The starting design is a 94-residue minibinder that rests its first two helices against a DC1 domain-containing protein from asterids.

Target: MEYKHFSHKHSLVLHNIQAGQQFQCHGCNQACTRNSIFACWPCNFFLHDHCGNANRYVKHPSHPPHPLVLFPAPTYCSGSFLCNGCGAPGSAFSYTCALCEVDLHVHCAYLPPRVAHKAHPHELRLDLRPLPDKKGTNCKICTREMGCKHWSYICERAECDFRAHTYCATSEVKLGLYQDDEADEQNTVVYQIQGSGEDVLAQMFRIQMQLQMAQQT

Starting design: SKNRTEAERKADLREVIKEYIHQLSEQFKALKEKIEKGQGTKEENKEAAGELVRQMNIVINAAKDYLGDKYPDLVALVKELTKEKEELIKLAFG

Binder helix 1 follows the target helix running from Gly197 to Gln216, while helix 2 bridges that helix and the target loops around Thr75 and Cys97. Helix 3 touches only the target's Cys77. At the centre, the target's Phe205 is surrounded by the binder's Leu13, Val16, Ile17, Tyr20, Ile58, Val59 and Ala62. All structures and mutation effects here are computed predictions, not measurements.

Given R54F, the first candidate is expected to fall far short of the starting design in binding the target. Arg54, on binder helix 2, lies against the target's Thr75 and Tyr76 and hydrogen bonds to Thr75 and the backbone of Cys97 and Cys100. Phenylalanine cannot donate those bonds, which may be why no reliable pose emerges. The starting sequence remains the working design.

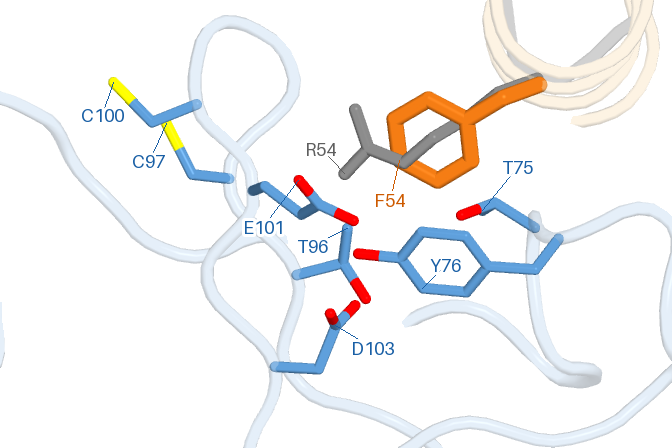
R54F laid onto the starting pose, with the old side chain gray, the new one orange and target residues, including Thr75, Cys97 and Cys100, blue. Only one of the repeated predictions is pictured each time, with dashes for its possible hydrogen bonds; the text follows the consensus of the predictions, so the two can differ.

The R9K candidate is predicted to be about the same as the working design in binding. On binder helix 1, Arg9 hydrogen bonds to the target's Ser196 and also touches Asp199, whereas lysine only rests against Ser196. New links from binder Lys10 to target Glu198 and from binder Tyr66 to target Arg56 may offset the loss. Arg9 stays.

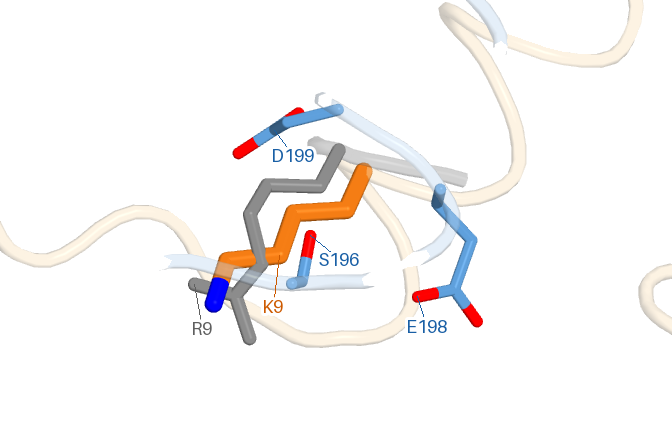
R9K beside the target's Ser196, Glu198 and Asp199.

Next to the working design, the L24E candidate is predicted to bind the target far worse. Leu24, on binder helix 1, only grazes the target's Gln212, so its contacts do not explain why the candidate cannot be placed reliably. Possibly the leucine supports the binder's own helical packing, where a charge would be costly. It is retained.

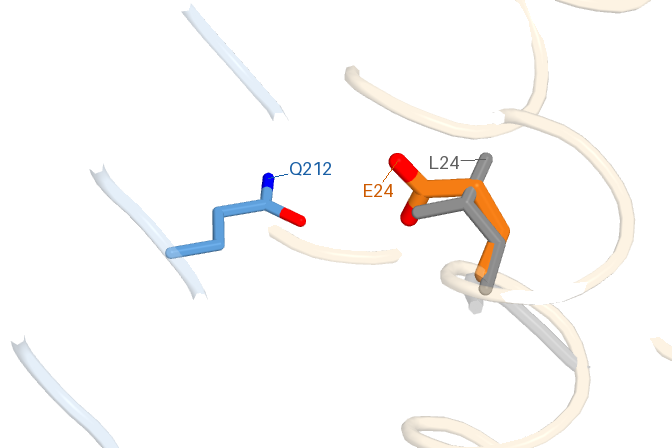
L24E overlaid on the starting pose, near the target's Gln212.

Once Y20F is made, the binder is expected to grip the target about as tightly as the working design does. Tyr20, on binder helix 1, lies against the target's Phe205, Gln208 and Met209 and hydrogen bonds to Gln212. Phenylalanine preserves the packing without the bond, suggesting that the ring matters more than the hydroxyl. The mutation is not carried forward.

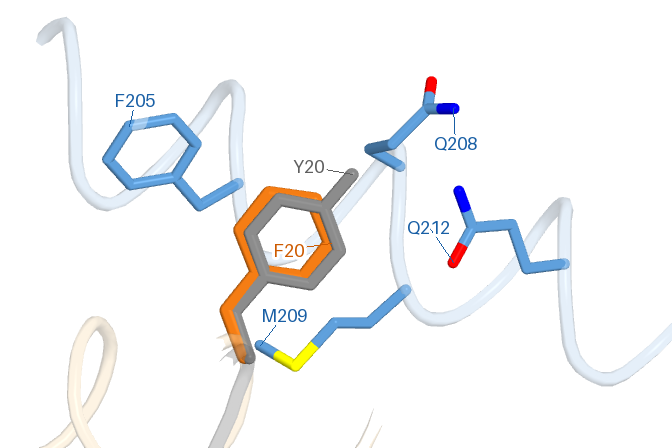
Y20F among the target's Phe205, Gln208, Met209 and Gln212.

Given Y20V, the candidate is expected to fall short of the working design in binding. Valine still touches the target's Phe205 and Met209 but reaches neither Gln208 nor Gln212. Since phenylalanine manages without the Gln212 bond, the likelier cost is the smaller packing surface, perhaps along with valine's poorer fit in a helix. The binder keeps Tyr20.

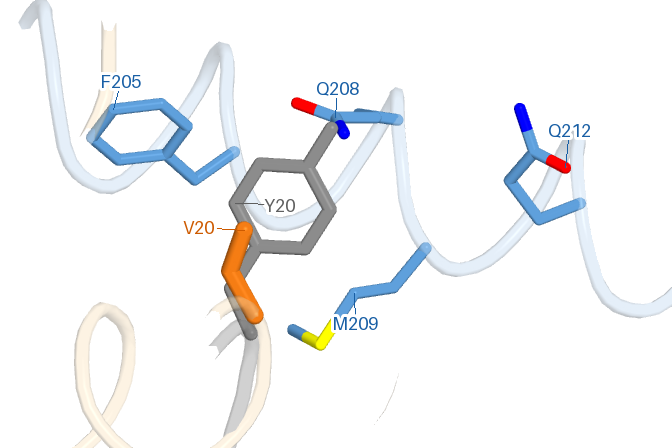
Y20V with target residues Phe205, Gln208, Met209 and Gln212.

The Q23P candidate is predicted to be a far weaker binder than the working design. Gln23, on binder helix 1, sits against the target's Met209 and hydrogen bonds to its backbone and to Gln212. Proline lacks the side-chain amide for these bonds and also tends to kink helices. Either effect could account for the absence of a dependable pose, and the mutation is dropped.

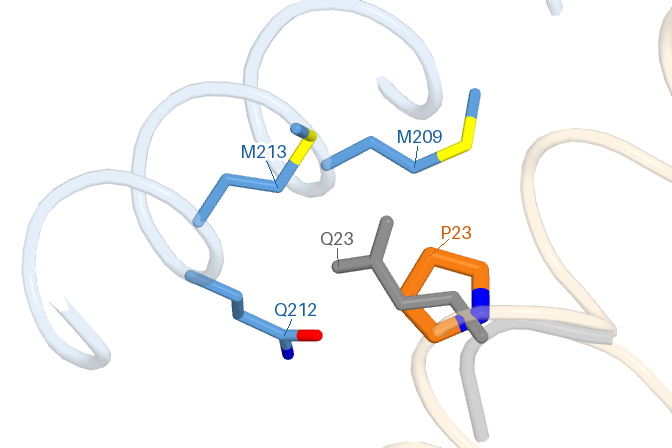
Q23P laid onto the starting pose beside the target's Met209, Gln212 and Met213.

Next to the working design, the E19M candidate binds far worse in the prediction. Glu19, on binder helix 1, touches only the target's Met209, which would seem a suitable neighbour for another methionine. Yet the candidate has no trustworthy placement on the target. The contacts do not explain so large an effect, and the glutamate stays.

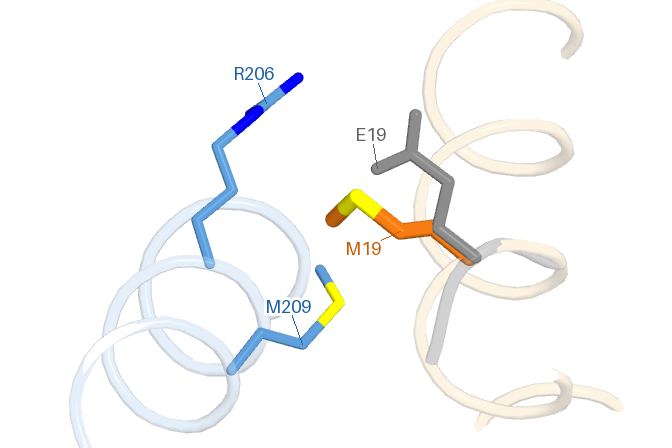
E19M overlaid on the starting pose, with the target's Arg206 and Met209.

Once R54K is made, the binder is expected to grip the target far more loosely than the working design does. Lysine keeps the positive charge but only brushes the target's Thr75 and Tyr76, making none of arginine's hydrogen bonds. The pose shifts, and binder Arg9 loses its packing against target Ser196, as does binder Tyr66 against target Gly197 and Glu198. Charge alone appears insufficient, and the binder keeps Arg54.

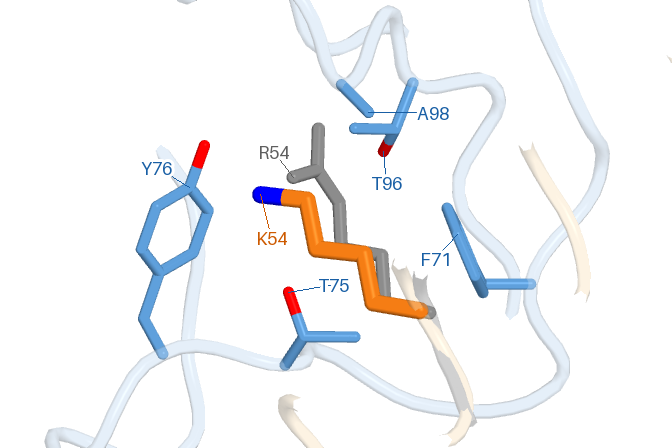
R54K with the old binder laid onto the new pose, near the target's Phe71, Thr75, Tyr76 and Ala98.

Given R54Y, the candidate is expected to fall far below the working design in binding. Tyrosine offers a hydrogen-bonding group, but a hydroxyl on a rigid ring probably cannot span the target's Thr75, Cys97 and Cys100 as arginine's broad guanidinium group does. No convincing pose results, and the mutation is set aside.

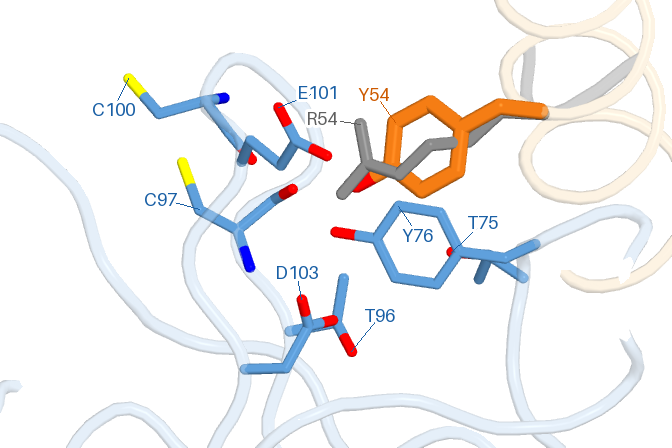
R54Y laid onto the starting pose among the target's Thr75, Tyr76, Cys97 and Cys100.

The R54M candidate is predicted to be a much weaker binder than the working design. Methionine is long and flexible like arginine but has no side-chain donor for the target's Cys97 and Cys100 backbone, and the candidate's placement is uncertain. Taken with phenylalanine, lysine and tyrosine, this points to the guanidinium group as what the target loops need. The arginine remains.

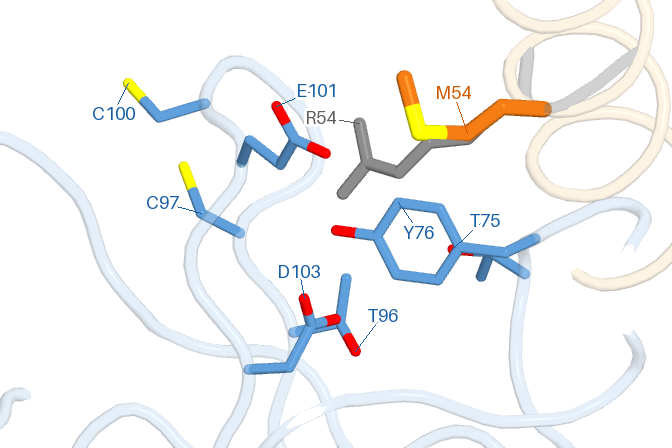
R54M overlaid on the starting pose, with target residues Thr75, Tyr76, Cys97 and Cys100.

Next to the working design, the V16D candidate is modelled as binding worse. Val16, on binder helix 1, nestles against the target's Ala202, Phe205 and Arg206. Aspartate keeps only Arg206, forming a salt bridge with it, while the binder's Asp12 loses its own bridge to that residue. The candidate seems to give up nonpolar packing merely to move a charge pair, and it is not kept.

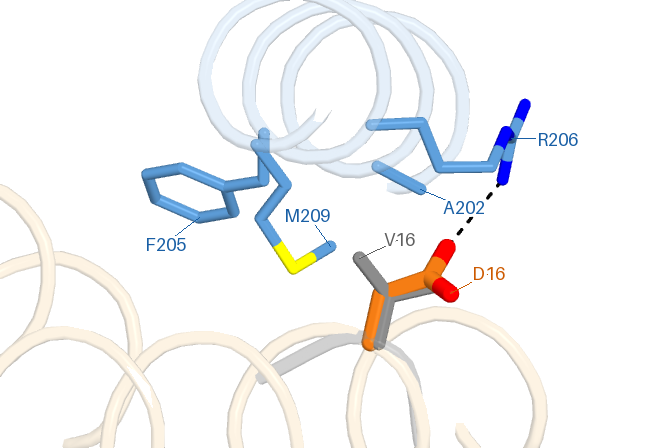
V16D facing the target's Ala202, Phe205, Arg206 and Met209.

Once D12E is made, the binder is expected to grip the target more tightly than the working design does. Asp12, on binder helix 1, forms a salt bridge with the target's Arg206 while lying near the like-charged Asp199. Glutamate keeps both relationships and also packs against Arg206. Its extra methylene probably lets it meet the arginine more comfortably, even though the nearby repulsion persists. D12E joins the working design.

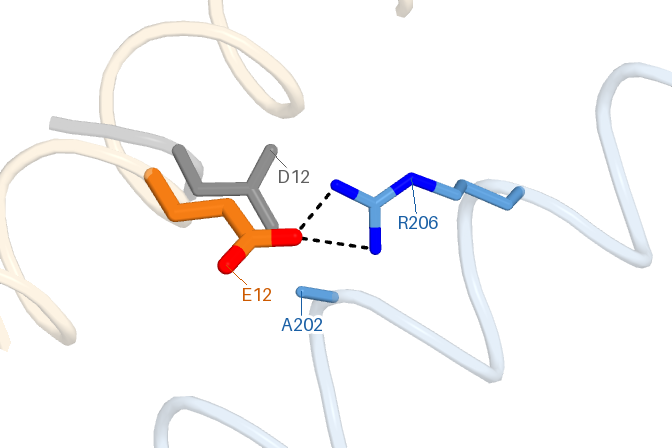
D12E beside the target's Ala202 and Arg206.

Given L13Q, the candidate is expected to fall short of this updated working design in binding. Leu13, on binder helix 1, fits against the target's Glu198, Leu201, Ala202 and Phe205. Glutamine touches Glu198, Asp199 and Ala202, leaving the hydrophobic Leu201 and Phe205 behind. The salt bridge from binder Arg4 to target Asp199 also goes, as does the packing of binder Arg9 against target Ser196. Leucine probably helps seat this end of the helix, and it stays.

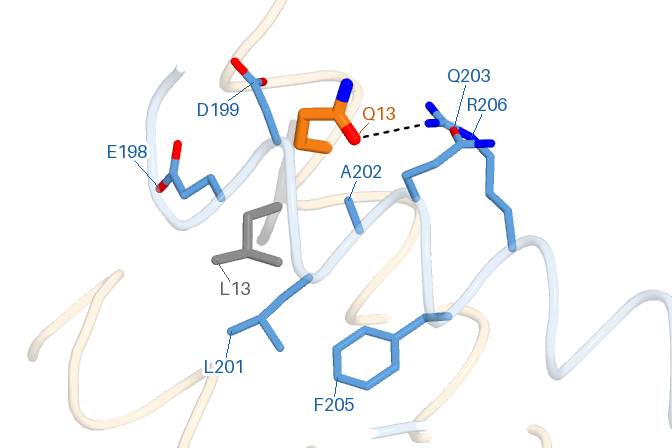
L13Q with target residues including Glu198, Asp199, Leu201, Ala202 and Phe205.

The Y66W candidate is predicted to be a stronger binder than the working design. Tyr66, on binder helix 2, lies against the target's Arg56, Gly197, Glu198 and Leu201, and in the working design it hydrogen bonds to Arg56. Tryptophan gives up that bond, keeps the packing and extends it to the target's Tyr57.

Elsewhere, binder Asp65 gains a backbone hydrogen bond with target Arg56, binder Gln55 bonds to target Gln208, and binder Tyr20 settles against target Gln212, although binder Val16 loses touch with target Phe205. The larger ring plausibly fills the space between the target's loop and helix better, and these adjustments may contribute. Y66W is carried forward alongside D12E.

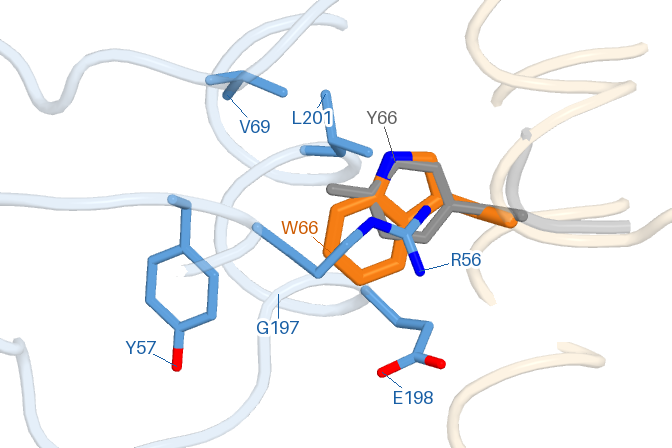
Y66W among the target's Arg56, Tyr57, Gly197, Glu198 and Leu201.

Next to the working design, now D12E+Y66W, the V16L candidate is predicted to bind worse. Leucine touches the target's Ala202 and Arg206 just as valine does. Binder Arg54 gains a hydrogen bond to target Tyr76, but binder Lys10 loses a salt bridge with target Glu198, and binder Gln23 loses its bond to the backbone of target Met209. Losses on either side of the mutation suggest that the extra bulk nudges helix 1. Valine is retained.

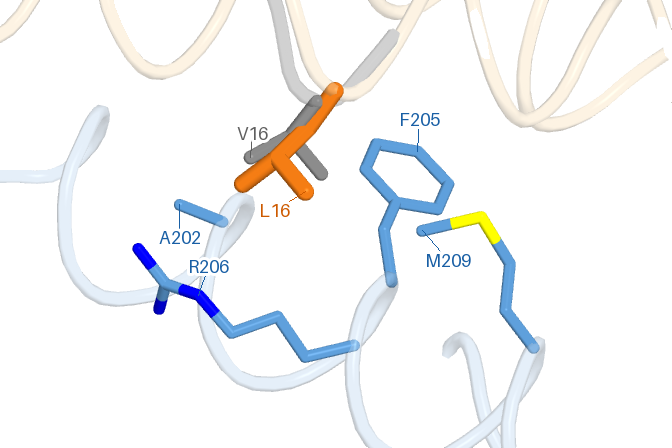
V16L near the target's Ala202, Phe205, Arg206 and Met209.

Once Y20L is made, the binder is expected to hold the target more loosely than the working design does. Leucine keeps contact with the target's Phe205, Gln208 and Met209 but neither packs against nor bonds to Gln212, which instead gains a hydrogen bond from the binder's Gln55. Read with the earlier phenylalanine and valine candidates, this suggests that a flat aromatic ring suits the site better than a branched aliphatic chain. Tyrosine stays.

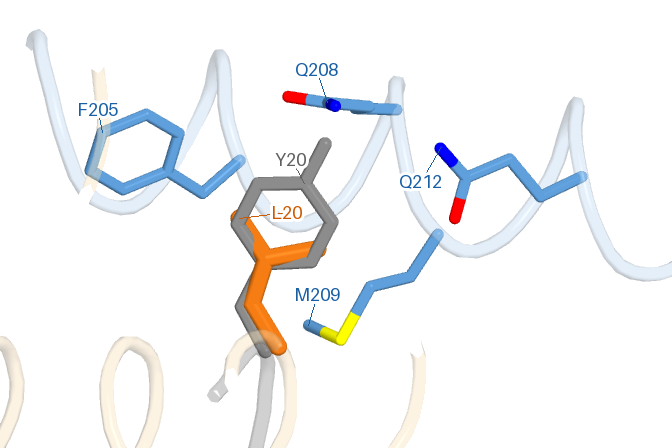
Y20L beside the target's Phe205, Gln208, Met209 and Gln212.

The best design overall is D12E+Y66W, which has a confidently modelled interface and is predicted to bind far better than the starting design.

Final design: SKNRTEAERKAELREVIKEYIHQLSEQFKALKEKIEKGQGTKEENKEAAGELVRQMNIVINAAKDWLGDKYPDLVALVKELTKEKEELIKLAFG

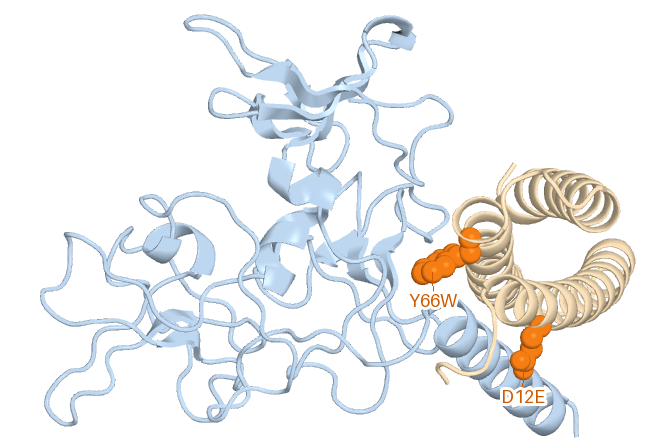
The whole final complex, with the target pale blue, the binder pale orange and the side chains changed by D12E+Y66W as orange spheres.

For this target, the predictions favor a binder that anchors in the loops and covers the nonpolar face of the helix around the target's Phe205. The anchor is the binder's Arg54, bonded to the target's Thr75 and the backbone of Cys97 and Cys100; lysine, methionine, phenylalanine and tyrosine do not substitute for it. Along the helix, the favored binder residues are a hydrophobic leucine at 13, a compact valine at 16 and an aromatic ring at 20, with the hydroxyl optional. Predicted binding improves with glutamate at 12, lying against the target's Arg206, and tryptophan at 66, reaching the target's Tyr57. Binder position 9 accepts arginine or lysine.

The predictions argue against a polar glutamine at binder position 13, negative charge or extra bulk at 16, and smaller aliphatic side chains at 20. They also favor the binder's hydrogen-bonding Gln23 over proline, Glu19 over methionine and Leu24 over glutamate, the last two showing that a position with little target contact is not necessarily free to change.